# Fitting a nanobody to a helical patch on dihydrolipoamide acyltransferase

A phenylalanine stood out on one helix of the target, a bacterial dihydrolipoamide acyltransferase. Its aromatic ring shared that surface with a serine, a threonine and a glutamine, and charged side chains lay farther out. A nanobody of 115 residues was modelled against this patch and altered step by step, each variant being compared with the best design so far, the incumbent. All structures and outcomes here were computed rather than measured, and real binding may differ.

Target sequence: MLKEGMNFTQSKVVKESETAAKVASGALEVFSTPMLIAFMESTAFTLAQKELGEGDTTVGISVNIKHLKANLIGDELTCTATLDKIEGKKLDFSVKVFHGETLVGEGEHSRFIVNEEKFLAKLKK

Starting nanobody: QLQLVESGGGLVQAGGSMRLSCAASRNVVIYEMGWHRQAPGKQRELVAKIFLIIEEYADSVKGRFTISRDNTKNTVYLQMNSLKVEDTAVYYCAAKRISNGEYYWGQGTQVTVSS

Structure prediction before any mutation:
């Protein structure tokens, strides 16, 4: 069951495919801002998904983050998501990414709880 | 019930490559998907697993094997490069539901690496 104050931490190693050059979001072979956001979102998604029953999931509705430090292929990054607030079906998270002790990025992310089948059915009309 | 069906195994020479596929009977985005293997006389061991964008590999296959997924096809892949005789095993696809830890297993596919 979801509770305010819950957190989840996971780590990943920066892949070549996640560089700005590879995702076409910039010129350099550094960890891209879009993939930093994906890592943060994945962490918040996982936190929520562990507590949801069959058929329910979350969809992202907003992201507001800062990308503060660059990282190279092979750097190990750690992301922590914290569930700060629950408002009905809306979940508000804070997210932080570290490389060792160095803050790489941080911000806020909101998700909405949906039933997978119902959500997709509305889109396919 | 979630069903998993492996394919792509067979005979390959050492140094060669092979790609395994695991087709799921439904969407598996919320599952931790993985490949395990069991060599003759050994216990089944984790080879690789993936959940969302997070991948994990056994030390013995790092740099040689790559797990990936195509959620539009409900399929998980294991690309195996630079194969060694010790990679010979039955390879099993597994799905672990992250909310309760329940496992689902495929039937396995034989990979034989000849010297």

Numbering runs sequentially along each chain, without an antibody scheme, which makes that phenylalanine Phe45. At the start, the binder's CDR2 loop laid Phe51, Leu52, Ile53 and Ile54 across the helix and a neighbouring strand, while its Glu55 formed a salt bridge with target Lys15. Binder Ile30 in CDR1 and Ile98 in CDR3 both met target Gln49, and binder Arg26 and Arg97 paired with target Glu54.

## CDR2 across the helix and strand

The Leu52→Tyr + Ile54→Tyr variant was predicted to be a far weaker binder than the starting design. Binder Leu52 had rested on target Ser42 and Phe45, and Ile54 on target Gln10, Lys12 and Phe39. With both tyrosines present, the nanobody could no longer be placed reliably. The rings may have been too bulky, though neither could be blamed alone.

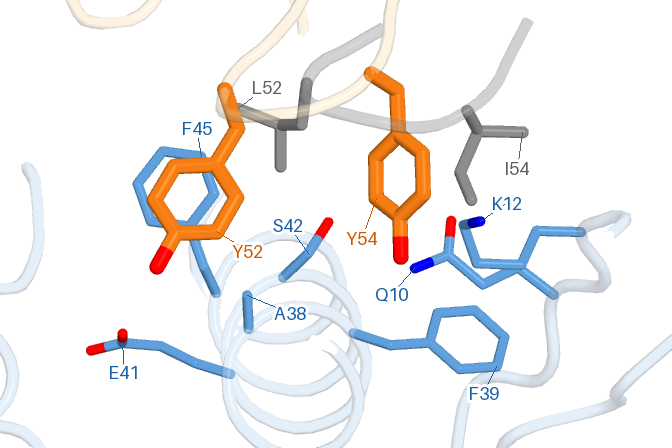
Leu52→Tyr + Ile54→Tyr, with old side chains in gray, new ones in orange and target residues, including Gln10, Phe39, Ser42 and Phe45, in blue. Here and below, any dashes link polar atoms that lie close in one sampled model; the text goes by what most predictions agree on, which may be fewer bonds.

## CDR1 and the edges of the site

Val29→Ser produced tighter predicted binding, and this variant became the incumbent. Neither side chain made a lasting contact with the target, so the contacts did not explain the gain. A small polar residue may simply have suited this part of the CDR1 loop.

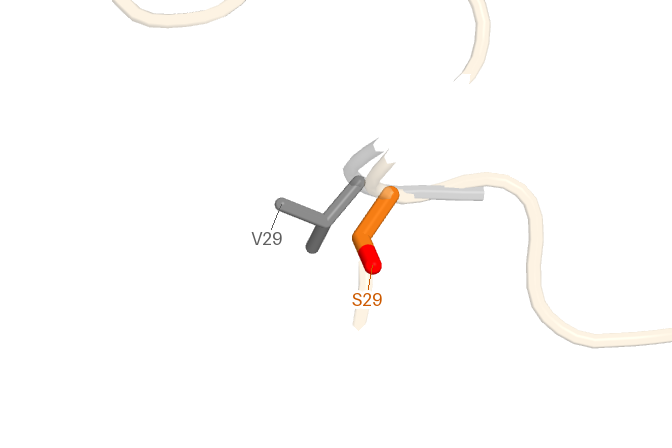
Val29→Ser on the binder, with no target residue near enough to be drawn.

The binder was next changed by Arg26→Lys + Glu55→Tyr, and modelled binding suffered. Binder Arg26 by then only grazed target Glu54, and the lysine held no steady contact. Binder Glu55 gave up its salt bridge to target Lys15, which the tyrosine merely brushed. Losing that charge pair was a plausible cause, although the substitutions were not tested separately. Both were dropped.

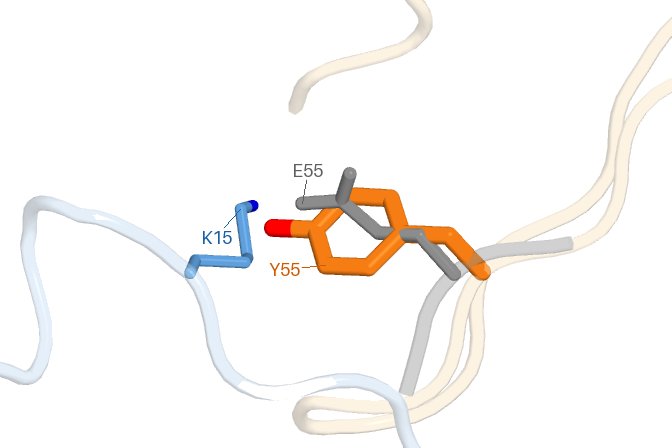
Glu55→Tyr beside target Lys15.

For Ile30→Leu + Tyr31→Leu, the computed verdict was an improved binder, and both substitutions were kept. Binder Ile30 had leaned on target Gln49, whereas Leu30 lay against Phe45. Leucine branches farther from the backbone than isoleucine, which may have helped it reach the ring, a natural partner for a hydrocarbon side chain. Position 31 had no persistent target contact before or after, but an indirect contribution could not be excluded.

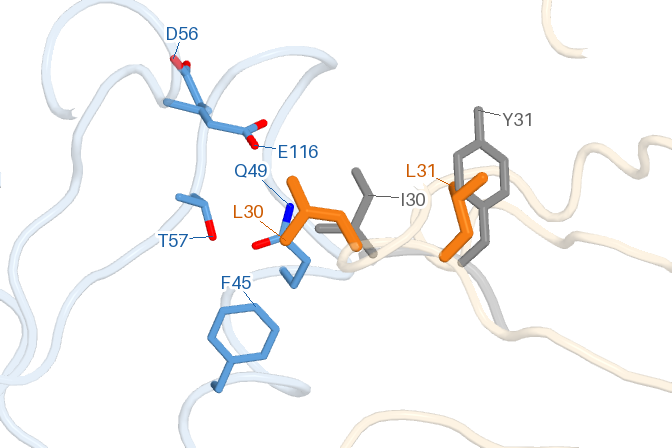
Ile30→Leu + Tyr31→Leu with target Phe45, Gln49, Asp56, Thr57 and Glu116.

The Arg26→Tyr + Ser99→Lys variant was a weaker binder than the incumbent in the prediction, and was set aside. In this comparison, neither residue at binder position 26 engaged the target. In CDR3, Ser99 had sat against target Lys50, while Lys99 instead donated a hydrogen bond to the backbone of target Leu52. A positive charge near Lys50 may have been unwelcome, or the arginine may have been missed.

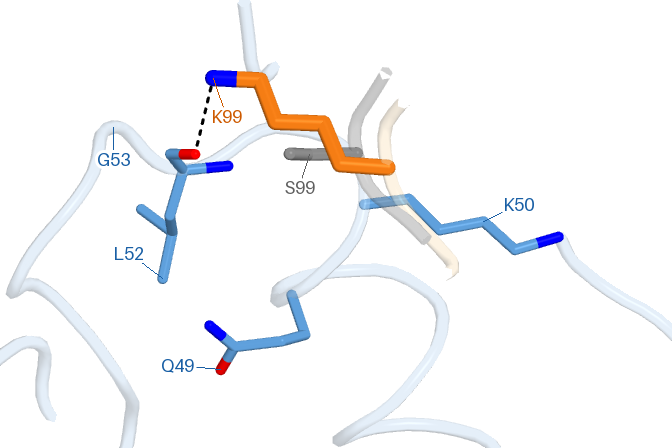
Ser99→Lys near target Gln49, Lys50, Leu52 and Gly53.

## The isoleucines of CDR2 and CDR3

Ile54→Glu produced much weaker predicted binding. The binder's isoleucine had nestled among target Gln10, Lys12 and Phe39, and the glutamate variant found no dependable position on the target. A carboxylate might look like a good match for Lys12, but much of a lysine side chain is hydrocarbon. The isoleucine probably used that nonpolar surface, where a charged group would pay heavily for shedding its water.

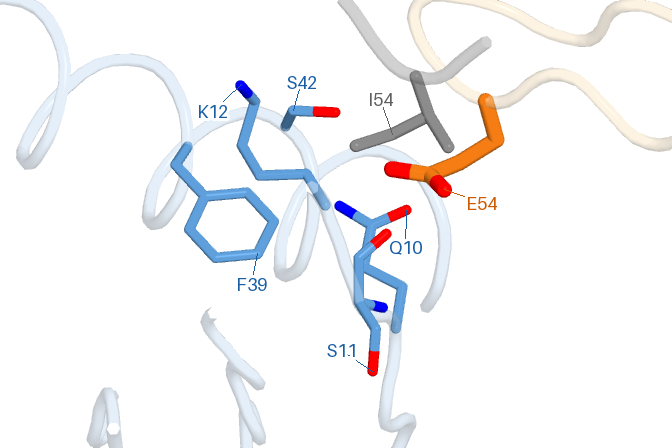
Ile54→Glu with target Gln10, Ser11, Lys12, Phe39 and Ser42.

The same position was changed by Ile54→Asn, and a large drop in expected binding followed. Again, the packing against target Gln10, Lys12 and Phe39 gave way to a complex too uncertain to interpret. Asparagine is neutral and close to isoleucine in size, so charge alone could not account for both results. They suggested a need for nonpolar character, and Ile54 stayed.

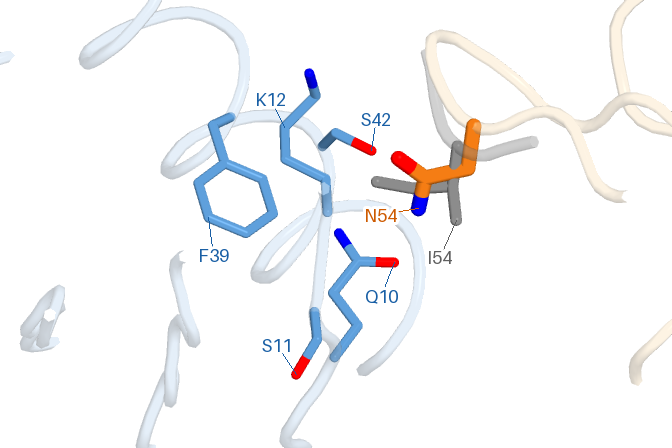
Ile54→Asn among target residues including Gln10, Lys12 and Phe39.

For Ile98→Asp, the predicted verdict was a severely impaired binder. Ile98 in CDR3 had lain along target Gln49 and Lys50, and with aspartate no convincing binding arrangement emerged. As at binder position 54, a nearby lysine did not make an acid welcome. The short, charged side chain probably could not replace packing along the stems of those long target residues, and the incumbent stood.

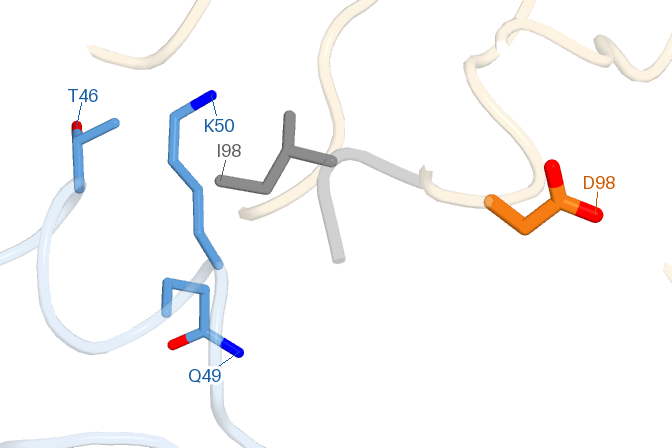
Ile98→Asp, with the variant laid onto the earlier design's pose beside target Thr46, Gln49 and Lys50.

## Along the helix from Ser42 to Lys50

The Leu52→Asn variant was predicted to be a stronger binder than the incumbent, and replaced it. Binder Asn52 preserved the leucine's packing against target Ser42 and Phe45 and added a hydrogen bond to Ser42. That partner plausibly explained why an amide helped here after hurting at position 54. Elsewhere, binder Arg97 gained packing against target Glu54, while binder Ile54 lost its contact with target Phe39, so the effect may not have been purely local.

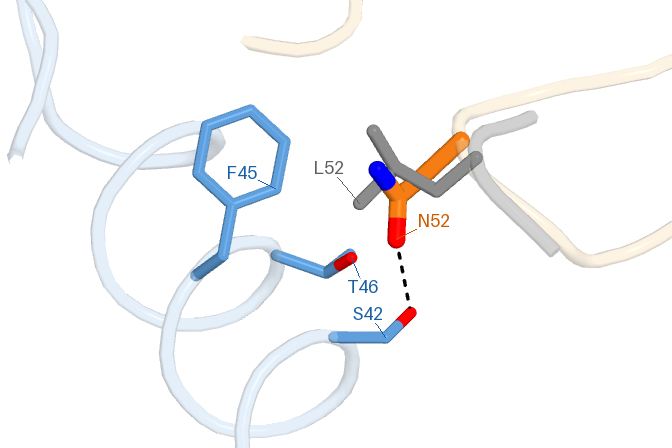
Leu52→Asn with target Ser42, Phe45 and Thr46.

The new incumbent was changed by Ile98→Asp + Ser99→Leu, and computed binding fell sharply. Binder Ile98 had touched target Gln49 and Lys50, and Ser99 had touched Lys50, but the variant could not be positioned with any confidence. Aspartate alone had already been very damaging, making it the likely cause. A hydrophobic neighbour brought no rescue, and the pair was discarded.

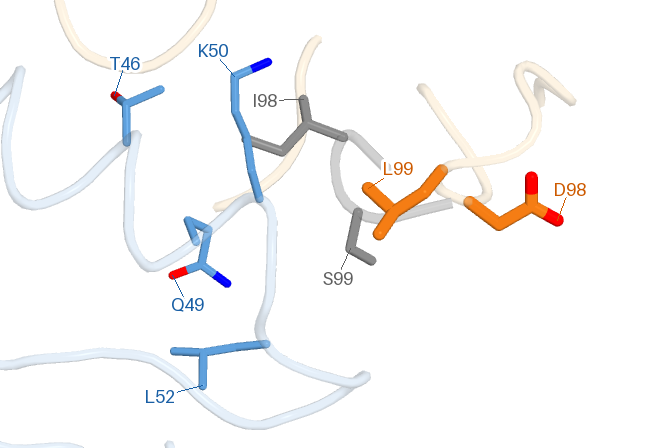
Ile98→Asp + Ser99→Leu, superimposed on the earlier design's pose, with target Thr46, Gln49, Lys50 and Leu52.

On Phe51→His, the modelled verdict was a far poorer binder. Binder Phe51 had spanned target Phe45 and Thr46, whereas histidine reached only Thr46. The salt bridge from binder Arg26 to target Glu54 also disappeared, as did the contact of binder Ser99 with target Lys50, although Ile54 regained target Phe39. The larger, less polar ring seemed to help seat the whole nanobody, and it was retained.

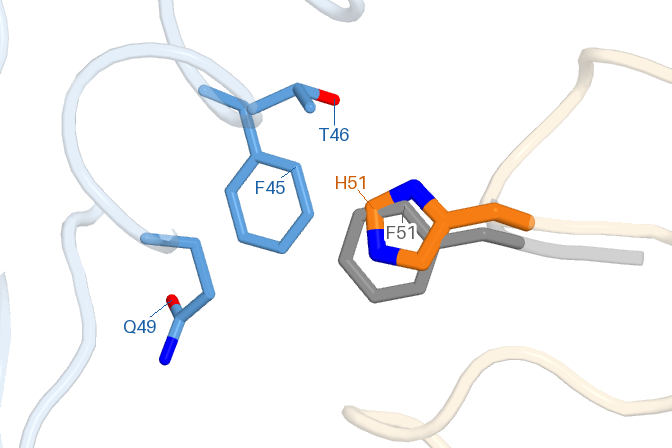
Phe51→His beside target Phe45, Thr46 and Gln49.

## CDR1 near Glu116, CDR3 near Lys50

The Ser29→Asp + Leu30→Ile variant was expected to bind far more weakly than the incumbent. Binder Ser29 had lightly touched target Glu116, and Leu30 had fitted against target Phe45 and Thr57. The variant gave no trustworthy complex and was not kept. Aspartate may have repelled Glu116, and the return to isoleucine may have sacrificed the Phe45 contact, but this step could not separate those effects.

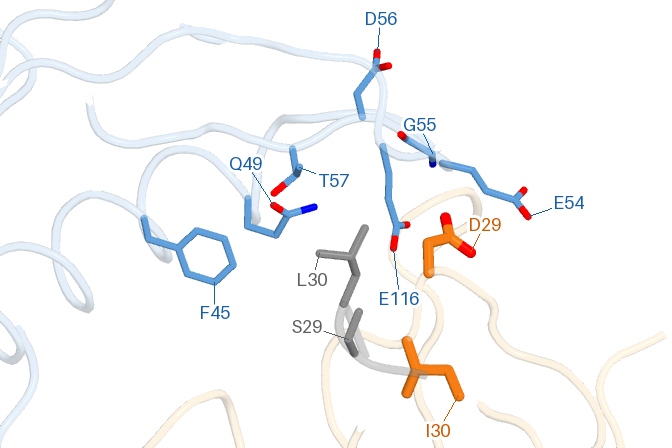
Ser29→Asp + Leu30→Ile, overlaid on the earlier design's pose, with target residues including Phe45, Thr57 and Glu116.

Ser99→Tyr produced weaker binding in the model, so serine remained. The binder's serine had contacted target Lys50, while the tyrosine lay against target Glu51, Leu52 and Gly53. Meanwhile, binder Arg97 lost its packing on target Glu54. Accommodating the ring may have disturbed CDR3 by more than the new contacts were worth.

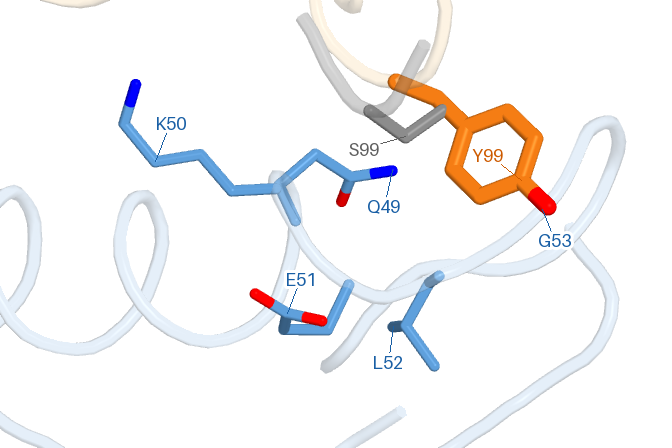
Ser99→Tyr with the target stretch from Gln49 to Gly53.

When the binder was changed by Ser29→His + Ser99→Lys, predicted binding declined. His29 turned a glancing contact with target Glu116 into a hydrogen bond, and Lys99 still met target Lys50, but binder Asn52 lost its packing against target Ser42. Both variants carrying Lys99 had now fared worse, which cast suspicion on the lysine without isolating it. Neither substitution was adopted.

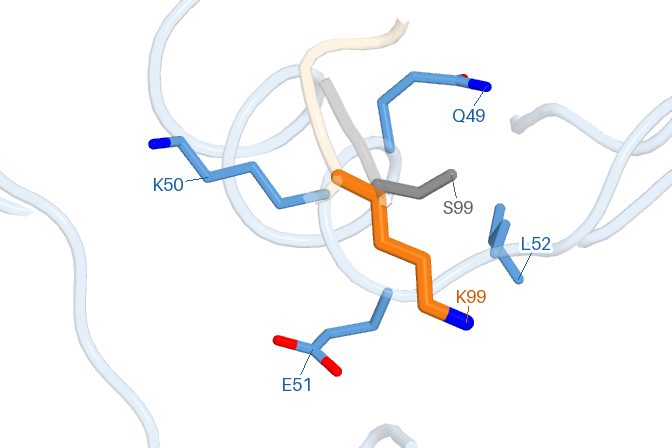
Ser99→Lys beside target Gln49, Lys50, Glu51 and Leu52.

## Around Phe45

For Leu30→Tyr, the computed verdict was an impaired binder. The binder's leucine had packed against target Phe45 and Thr57. Tyrosine instead contacted target Gln49 and Glu116, forming a hydrogen bond with the latter. An exposed hydrogen bond competes with water, and this one apparently did not repay the lost packing. Leu30 stayed.

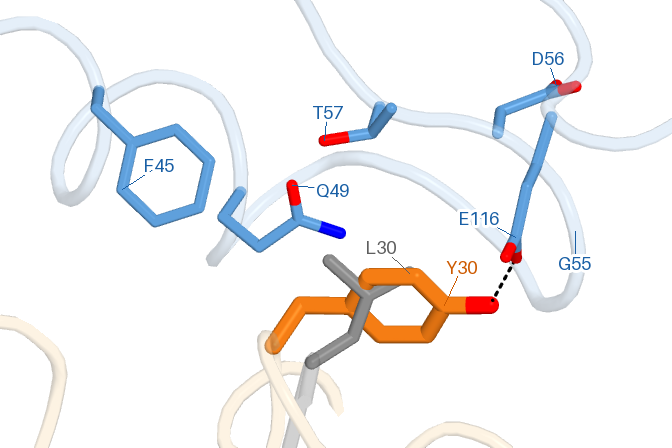
Leu30→Tyr with target residues including Phe45, Gln49, Thr57 and Glu116.

The Asn52→Val variant was predicted to be a weaker binder than the incumbent, which therefore held. Valine still rested on target Ser42 and Phe45, and binder Ile54 recovered its contact with target Phe39, but the hydrogen bond to Ser42 was gone. Asparagine had thus outperformed both leucine and valine, supporting the inference that this bond was useful.

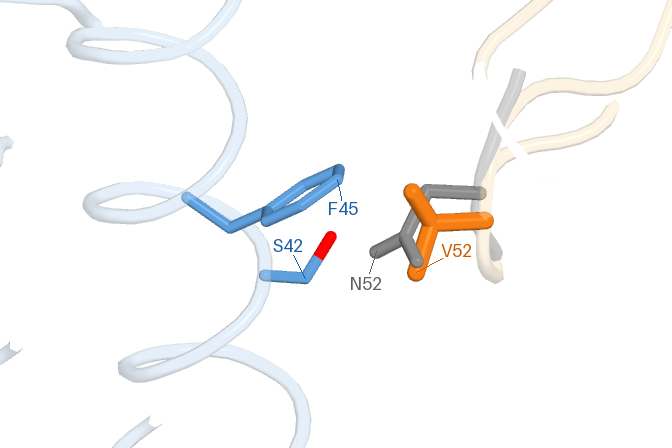
Asn52→Val beside target Ser42 and Phe45.

## The interface as a whole

The best design carried Val29→Ser + Ile30→Leu + Tyr31→Leu + Leu52→Asn. It was predicted to bind far better than the starting nanobody, with moderate confidence in the modelled interface.

Final sequence: QLQLVESGGGLVQAGGSMRLSCAASRNVSLLEMGWHRQAPGKQRELVAKIFNIIEEYADSVKGRFTISRDNTKNTVYLQMNSLKVEDTAVYYCAAKRISNGEYYWGQGTQVTVSS

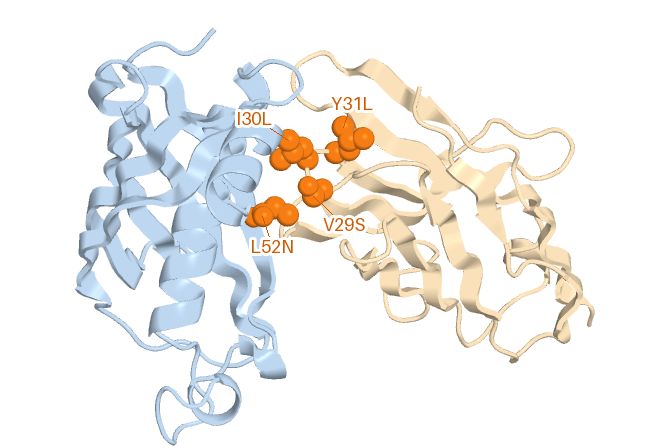
The whole final complex, with the target in pale blue, the binder in pale orange and side chains that differ from the start as orange spheres.

The predictions favored a binder that surrounded target Phe45 with leucine at position 30, phenylalanine at 51 and asparagine at 52, the last also hydrogen bonding to target Ser42. They favored nonpolar side chains on either side: Ile54 against target Gln10, and Ile98 against target Gln49 and Lys50. Binder Ile53, never varied, covered target Lys12, Phe39 and Ser42. At the edges, the best design kept small serines at 29 and 99, with salt bridges from binder Glu55 to target Lys15 and from binder Arg26 and Arg97 to target Glu54.

The predictions argued against polar replacements at binder position 54, aspartate at 98, histidine at 51 and tyrosine at 30 or 99. Evidence against lysine at 99 and aspartate at 29 came only from paired substitutions. A new hydrogen bond was not enough by itself: the one that accompanied better predicted binding left the existing packing on the helix intact.